Mutations in a nanobody directed at a retrotransposon gag domain-containing protein

The target is a retrotransposon gag domain-containing protein from Rossellomorea marisflavi, possibly a single domain of it. The binding site spans helices and adjoining loops, with nonpolar side chains lying among charged ones. All structures and effects on binding reported here come from computational prediction, not from laboratory measurement.

Target sequence: MRTIKGAALIGEFNILLREMRQKLNEANIDEYVRKFERLYKRLGKFNRKNKDARFKAGFVKAEEGTGRVIDFLKGPGDPAVYKEALEMLKKAVELMPGDKT

Starting nanobody sequence: EVQLVESGGGLVQPGGSLRLSCAASGFTFGDANMAWFRQAPGKEREGVSGILIVIGLTYYADSVKGRFTISSDNAKNTVYLQMNSLRPEDTAVYYCARMTLTGRFSISPEAADYWGKGTLVTVSS

Structure prediction before any mutation:
Amino acid sequence: MRTIKGAALIGEFNILLREMRQKLNEANIDEYVRKFERLYKRLGKFNRKNKDARFKAGFVKAEEGTGRVIDFLKGPGDPAVYKEALEMLKKAVELMPGDKT
Amino acid sequence: EVQLVESGGGLVQPGGSLRLSCAASGFTFGDANMAWFRQAPGKEREGVSGILIVIGLTYYADSVKGRFTISSDNAKNTVYLQMNSLRPEDTAVYYCARMTLTGRFSISPEAADYWGKGTLVTVSS
Repeated sequence: MRTIKGAALIGEFNILLREMRQKLNEANIDEYVRKFERLYKRLGKFNRKNKDARFKAGFVKAEEGTGRVIDFLKGPGDPAVYKEALEMLKKAVELMPGDKT
Repeated sequence: EVQLVESGGGLVQPGGSLRLSCAASGFTFGDANMAWFRQAPGKEREGVSGILIVIGLTYYADSVKGRFTISSDNAKNTVYLQMNSLRPEDTAVYYCARMTLTGRFSISPEAADYWGKGTLVTVSS
């Protein structure tokens, strides 16, 4: 089921964001930009091929949120951009099916 | 009203340590880009260190890298500067500042929108 693959990509976003919050510094910013760019591309490819309308809004929000993290890292460090990305991840999770334990 | 109150300055011998504090109020602390500057007699005010609090990203002037550590306590709305291995050339008035947005990790005085009154650090044998 393609929903499982989409949910896994949202999980990857959450894990990568948590890692970045622990490890980000002046020396590794470009590494995190590349990691988020790869995830963004994979989400974009998934969303272009996804013909299942269920939970599409959540997968699209995850793609948008990943893009906003990249904007934050490449830009001046505007906290509003970062907080938008966090809200988009939260929305992506809320729009997904199932167990909210 | 934005307020920045520095403390912790004093007289210390070369090789010694001091910890400066900056208590902040009047704005959303967790969103701030906060920085320390210093101004020695007869010199221009220069950037020392900064922190982008929303993600905990720290940055330093080359002259203090490895000796100084910036940190924050978000529960206390306070930024710290731990200064180790102090040298006479670190003697200055140290200022806490809130930074506007910058395009890079530049610590330019022109990018600050609020300043504290400063705390004097004297490093002398």

Residues are numbered sequentially along each chain, without an antibody numbering scheme. In the starting model, the binder's CDR2 residues Leu52, Val54, Ile55 and Leu57 cover a largely hydrophobic target patch that includes Met20, Leu24, Phe72 and Tyr82. Asp31 in CDR1 pairs with target Lys83, while Leu101 and Phe105 in CDR3 rest on target Asp78 and Ile29, respectively. Each step is compared with the baseline, meaning the best design up to that point.

Step 1. The predicted verdict on F105P is reduced binding. In the baseline, Phe105 of CDR3 lies against target Ile29. The variant cannot be placed on the target with confidence, so its contacts are unknown. Proline removes the aromatic ring and restricts the backbone, and either change could unsettle the loop. Phe105 stays.

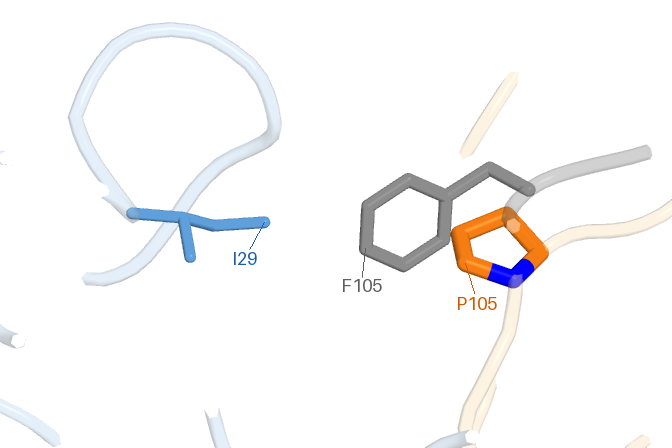
F105P near target Ile29, with the variant overlaid on the earlier design's pose, the old side chain in gray, the new one in orange and the target in blue. In every panel, a dashed line is a polar contact in that particular model; the discussion ignores those that don't recur across predictions.

Step 2. Owing to D31M + L52G + T102L, the modelled complex weakens greatly. Beforehand, Asp31 contacts target Pro79 and forms a salt bridge with Lys83, Leu52 sits on target Phe72 and Gly77, and Thr102 has no consistent partner. The variant has no reliable binding position. Removing both a charge and a hydrophobic side chain is a plausible cause, although the three effects cannot be separated. None is kept.

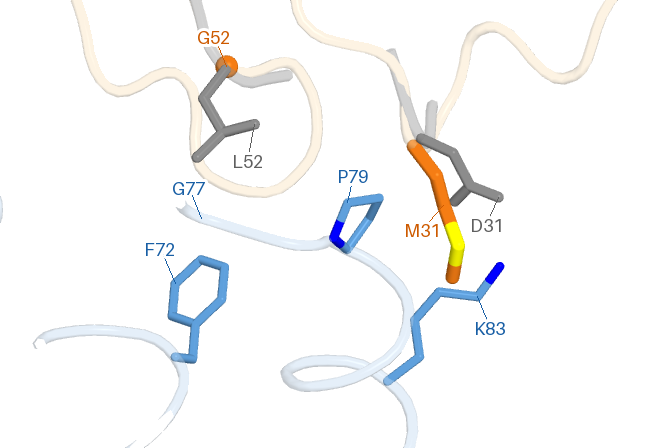
D31M and L52G overlaid on the earlier design's pose, with target Phe72, Gly77, Pro79 and Lys83.

Step 3. Swapping in L101F + G103K is expected to leave the nanobody a stronger binder. Leu101 reaches only target Asp78, whereas Phe101 spreads across Gly77, Asp78 and Pro79. A flat ring probably suits this stretch, where glycine leaves the backbone accessible and proline offers a nonpolar face. Lys103 grazes target Pro76, where Gly103 had no steady contact, and binder Arg104 gains packing on target Ile29. The pair enters the baseline.

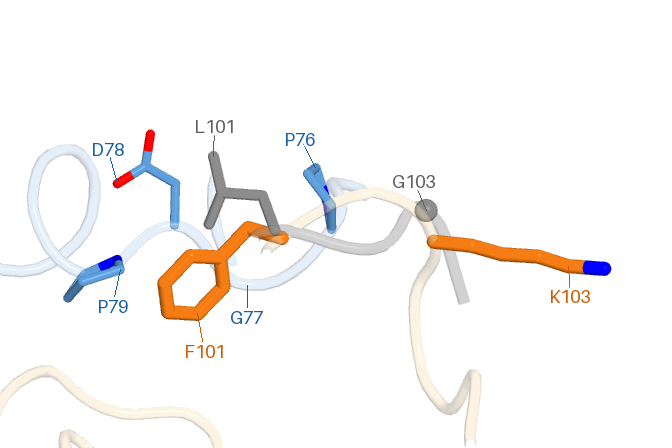
L101F and G103K with target Pro76, Gly77, Asp78 and Pro79.

Step 4. The I55V + R104N variant's affinity is estimated to be lower than that of the baseline. The shorter Val55 retains target Phe72 and Tyr82 but gives up Met20 and Leu24. Arg104 packs against target Ile29 and Pro76, pairs with Asp30 and donates a hydrogen bond to the Leu73 backbone. Asn104, short and neutral, maintains none of these interactions. Either loss could contribute, and the baseline stands.

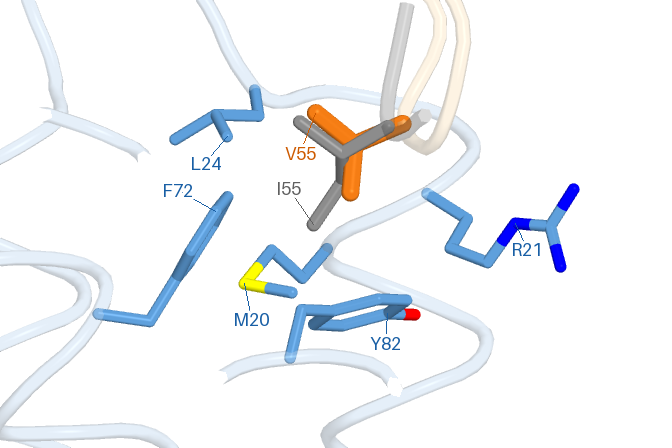
I55V with target Met20, Arg21, Leu24, Phe72 and Tyr82.

Step 5. The likely effect of D31G + I53V + E110R is that binding gets much weaker. Gly31 cannot form the salt bridge to target Lys83 and only brushes Pro79. Binder positions 53 and 110 make no steady target contact before or after. The missing charge pair is the most visible explanation, though indirect effects of the other mutations remain possible. All three are discarded.

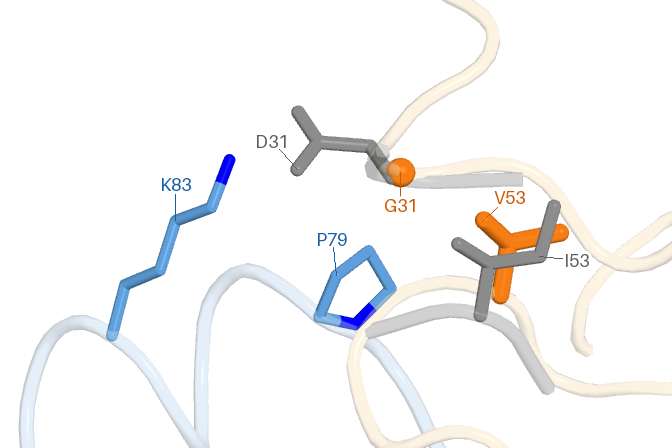
D31G and I53V with target Pro79 and Lys83.

Step 6. For N33R + I55V + T100S, the computed verdict is reduced binding. Val55 holds target Leu24, Phe72 and Tyr82 but loses Met20. Arg33 adds only a marginal contact with target Pro76, and position 100 stays out of steady contact. Elsewhere, binder Leu57 gains target Ile29, while Arg104 loses it and Phe105 loses a contact with target Glu26. These scattered shifts point to no single cause, and the set is dropped.

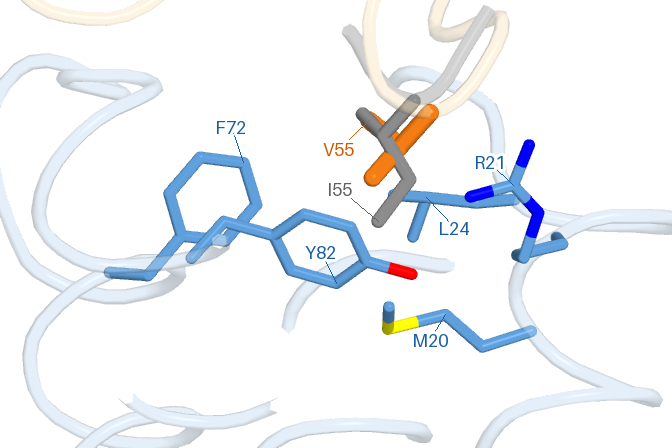
I55V with the target's Met20, Arg21, Leu24, Phe72 and Tyr82.

Step 7. With V54I + I55V + T58A, the predicted complex strengthens. Ile54 keeps the packing of Val54 on target Phe72, Pro79 and Tyr82 and extends it to Lys83, although a backbone hydrogen bond to target Arg21 disappears. Val55 again loses Met20, and Ala58, like threonine, just skims target Glu26. The extra carbon at 54 may complement the smaller residue at 55, but no mutation is tested alone. All three are carried forward, and the result shows that valine at 55, present in steps 4 and 6, can be accommodated.

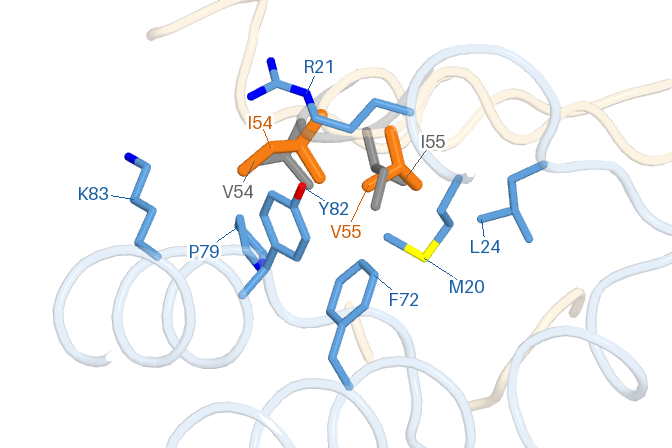
V54I and I55V with target Met20, Arg21, Leu24, Phe72, Pro79, Tyr82 and Lys83.

Step 8. Introducing A58N + R104F is predicted to make the nanobody a much weaker binder. Phe104 lies on target Ile29, Pro76 and Gly77, but cannot reproduce the arginine's salt bridge to Asp30 or its hydrogen bond to the Leu73 backbone. Asn58 remains at the fringe of target Glu26. Nonpolar packing appears to be a poor replacement for the polar interactions at 104, although Asn58 may share responsibility. Neither is retained.

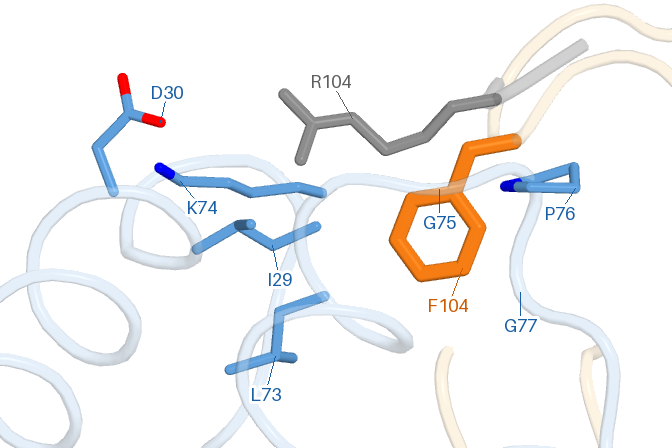
R104F with target Ile29, Asp30 and the stretch from Leu73 to Gly77.

Step 9. The estimated affinity of V55F + G56D falls far below that of the baseline. Phe55 adds target Met20 and Arg21 to the valine's contacts, and binder Arg104 gains a hydrogen bond to the target Gly75 backbone. However, Asp56 loses the glycine's light contact with target Leu24, and binder Asp31, Leu52 and Ile54 lose their packing on target Pro79, Gly77 and Phe72, respectively. The bulky ring may push its neighbors out of position. The baseline is unchanged.

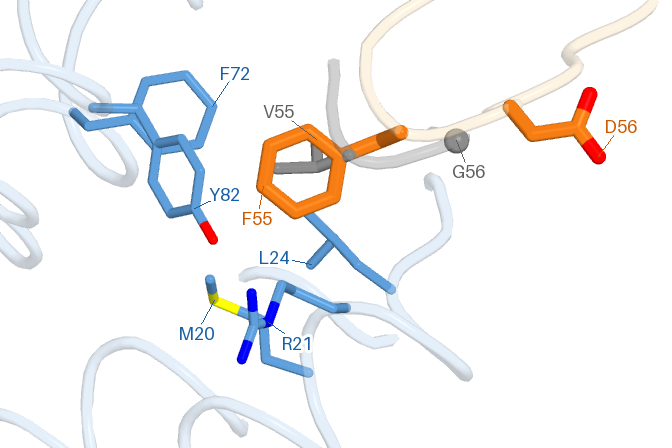
V55F and G56D with target Met20, Arg21, Leu24, Phe72 and Tyr82.

Step 10. The expected effect of V55F + F101Y is that binding gets far weaker. Val55 ordinarily fits against target Leu24, Phe72 and Tyr82, and Phe101 covers target Gly77 to Pro79, but the variant yields no dependable arrangement of the two proteins. Together with step 9, this suggests that phenylalanine is too large for position 55. The effect of the tyrosine hydroxyl remains unresolved, and both mutations are set aside.

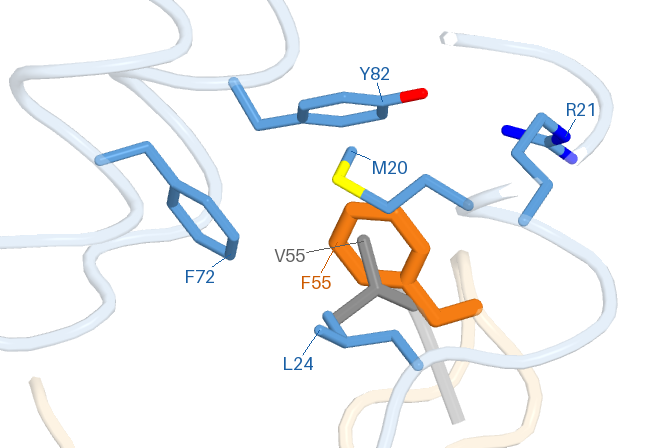
V55F with the target's Met20, Arg21, Leu24, Phe72 and Tyr82.

Step 11. On G56N + A111D, the predicted verdict is improved binding. Asn56 in CDR2 only grazes target Leu24, as glycine does, and position 111 in CDR3 has no steady target contact as either alanine or aspartate. The contacts do not explain the gain, which might instead reflect loop conformation or overall charge. Both mutations join the baseline.

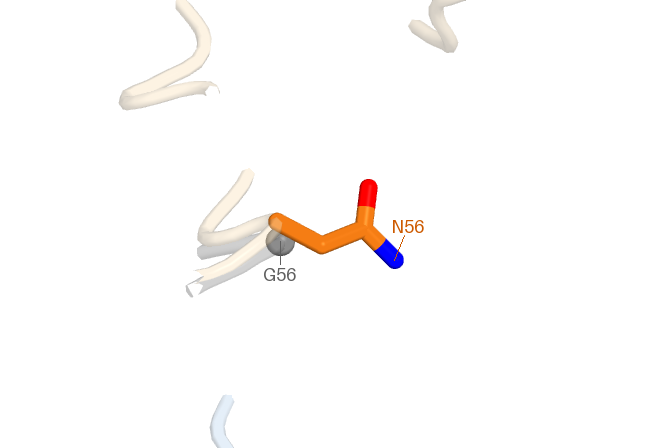
G56N, with no target residue near enough to be drawn.

Step 12. Owing to F101L, the computed complex weakens. Leucine keeps target Pro79 but loses Gly77 and Asp78. Farther along CDR3, Arg104 gains target Pro76 but loses its salt bridge to Asp30, and Phe105 leaves target Ile29. This single reversion supports a contribution from Phe101 to the gain in step 3, probably through broader coverage of the target and positioning of the rest of CDR3. Phe101 stays.

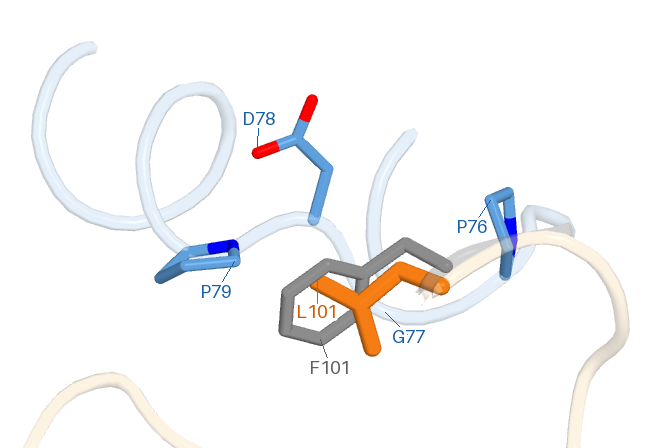
F101L with target Pro76, Gly77, Asp78 and Pro79.

Step 13. Swapping in L57F is predicted to leave the nanobody a stronger binder. Phe57 preserves the leucine's contacts with target Leu24 and Asn25 and extends to Glu26 and Ile29. This part of the site evidently has room for a ring that spans the loop and reaches the nonpolar Ile29 side chain. Binder Arg104 trades its salt bridge with target Asp30 for packing on Lys74 and Gly75, so that bridge seems dispensable. L57F is adopted.

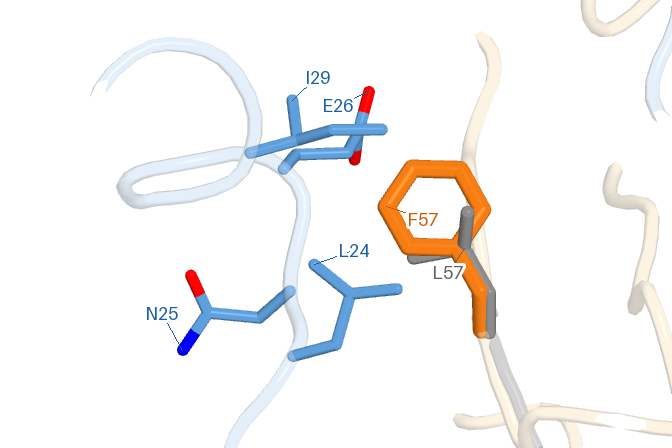
L57F with target Leu24, Asn25, Glu26 and Ile29.

Step 14. The D31I variant's affinity is estimated to be far lower than that of the baseline. Ile31 still rests on target Pro79 but has no charge to pair with Lys83. Binder Leu52 also loses target Gly77, and the framework residue Tyr60 loses its backbone hydrogen bond to target Glu26. This isolated mutation agrees with steps 2 and 5 and suggests that the salt bridge helps hold the wider interface in place. Asp31 is retained.

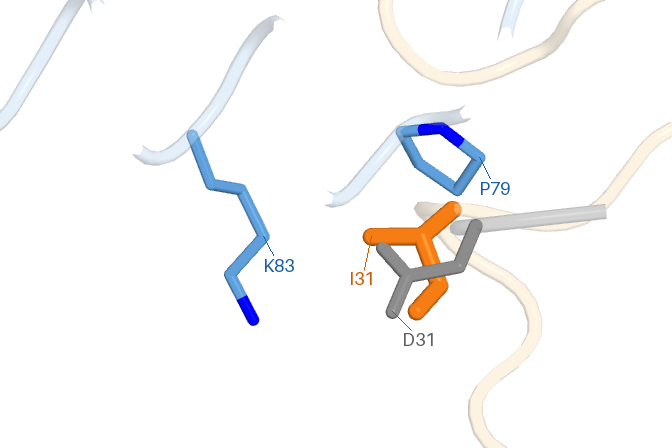
D31I with target Pro79 and Lys83.

Step 15. The likely effect of L52T + N56Y is that binding gets much weaker. Thr52, smaller and more polar than leucine, keeps only faint contact with target Phe72 and Gly77. Tyr56 merely brushes target Arg21 and, like asparagine, Leu24. Binder Phe101 loses target Gly77, while Arg104 recovers its salt bridge to target Asp30. Poorer hydrophobic filling at 52 is a reasonable but unisolated explanation. The pair is dropped.

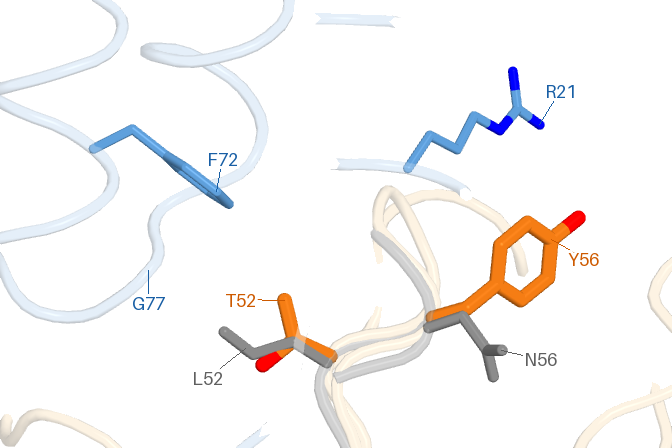
L52T and N56Y with target Arg21, Phe72 and Gly77.

Step 16. The modelled verdict on Y59N + F101R is sharply reduced binding. Arg101 forms a salt bridge with target Asp78 and keeps Pro79, but no longer covers Gly77. Asn59 contacts target Glu26 as tyrosine does. Binder Leu52 loses target Gly77, Phe57 loses target Ile29, and Tyr60 loses its hydrogen bond to target Glu26. The new charge pair apparently cannot offset the removal of two aromatic rings, and neither mutation is kept.

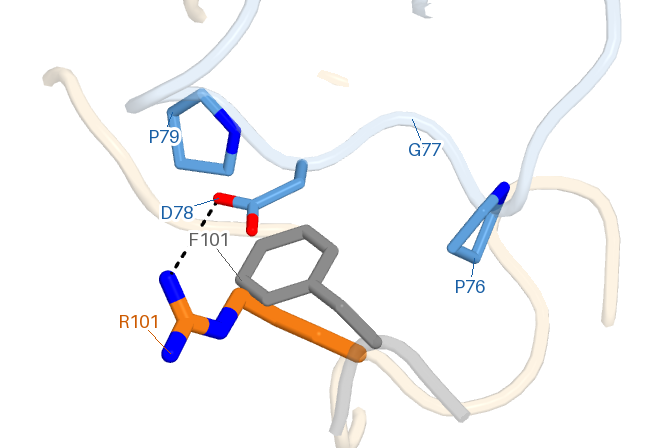
F101R with target Pro76, Gly77, Asp78 and Pro79.

Step 17. With A58P + R104G + F105W, the predicted complex weakens greatly. Gly104 gives up the arginine's hydrogen bond to the target Leu73 backbone and its packing on Lys74 and Gly75. Trp105, despite its size, only skims target Ile29, Pro76 and Gly77, whereas Phe105 sits against Ile29. Pro58 stays peripheral, adding a faint contact with target Leu24 to that with Glu26. A loosened CDR3 is a plausible cause, and the baseline stands.

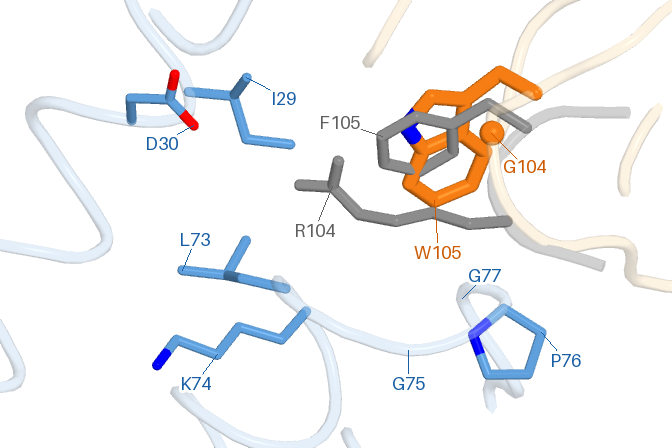
R104G and F105W with target Ile29, Asp30 and the stretch from Leu73 to Gly77.

The best design is the one from step 13, carrying V54I + I55V + G56N + L57F + T58A + L101F + G103K + A111D. It is predicted to bind far better than the starting nanobody, and its interface is modelled with confidence.

Final nanobody sequence: EVQLVESGGGLVQPGGSLRLSCAASGFTFGDANMAWFRQAPGKEREGVSGILIIVNFAYYADSVKGRFTISSDNAKNTVYLQMNSLRPEDTAVYYCARMTFTKRFSISPEDADYWGKGTLVTVSS

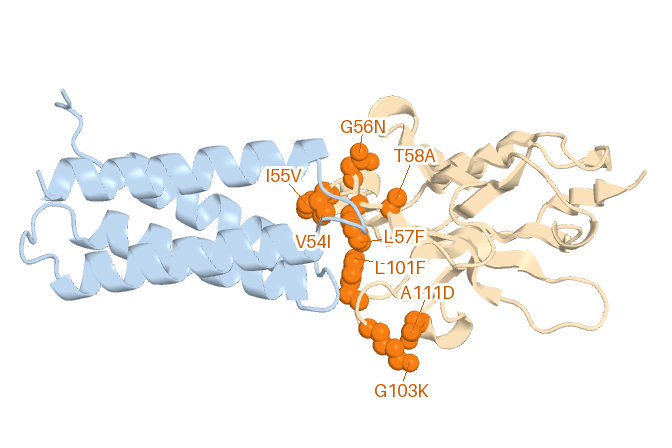
The whole final complex, with the target in pale blue, the binder in pale orange and the side chains that differ from the start as orange spheres.

Against this target, the predictions favor a closely fitted aliphatic core in CDR2, with Leu52, Ile54 and Val55 surrounding target Phe72 and the latter two also reaching Tyr82. They favor phenylalanine on either side of this core, at 57 over target Leu24 to Glu26 and Ile29, and at 101 over target Gly77 to Pro79. Both preferences are supported by single mutations. Binder Phe105 provides further cover for target Ile29.

The favored polar anchors are binder Asp31, paired with target Lys83, and binder Arg104, whose long side chain reaches the target Leu73 backbone. The evidence for Arg104 comes only from combined mutations. Target Glu26 is engaged by binder Tyr59, the Tyr60 backbone and a salt bridge from framework Lys65.

The predictions disfavor removing the negative charge at 31, proline at 105 and leucine at 101. With less certainty, they also argue against a small residue at 52, phenylalanine at 55 and any of the tested replacements for Arg104. An added contact or salt bridge is not enough for a predicted gain when the surrounding packing is lost.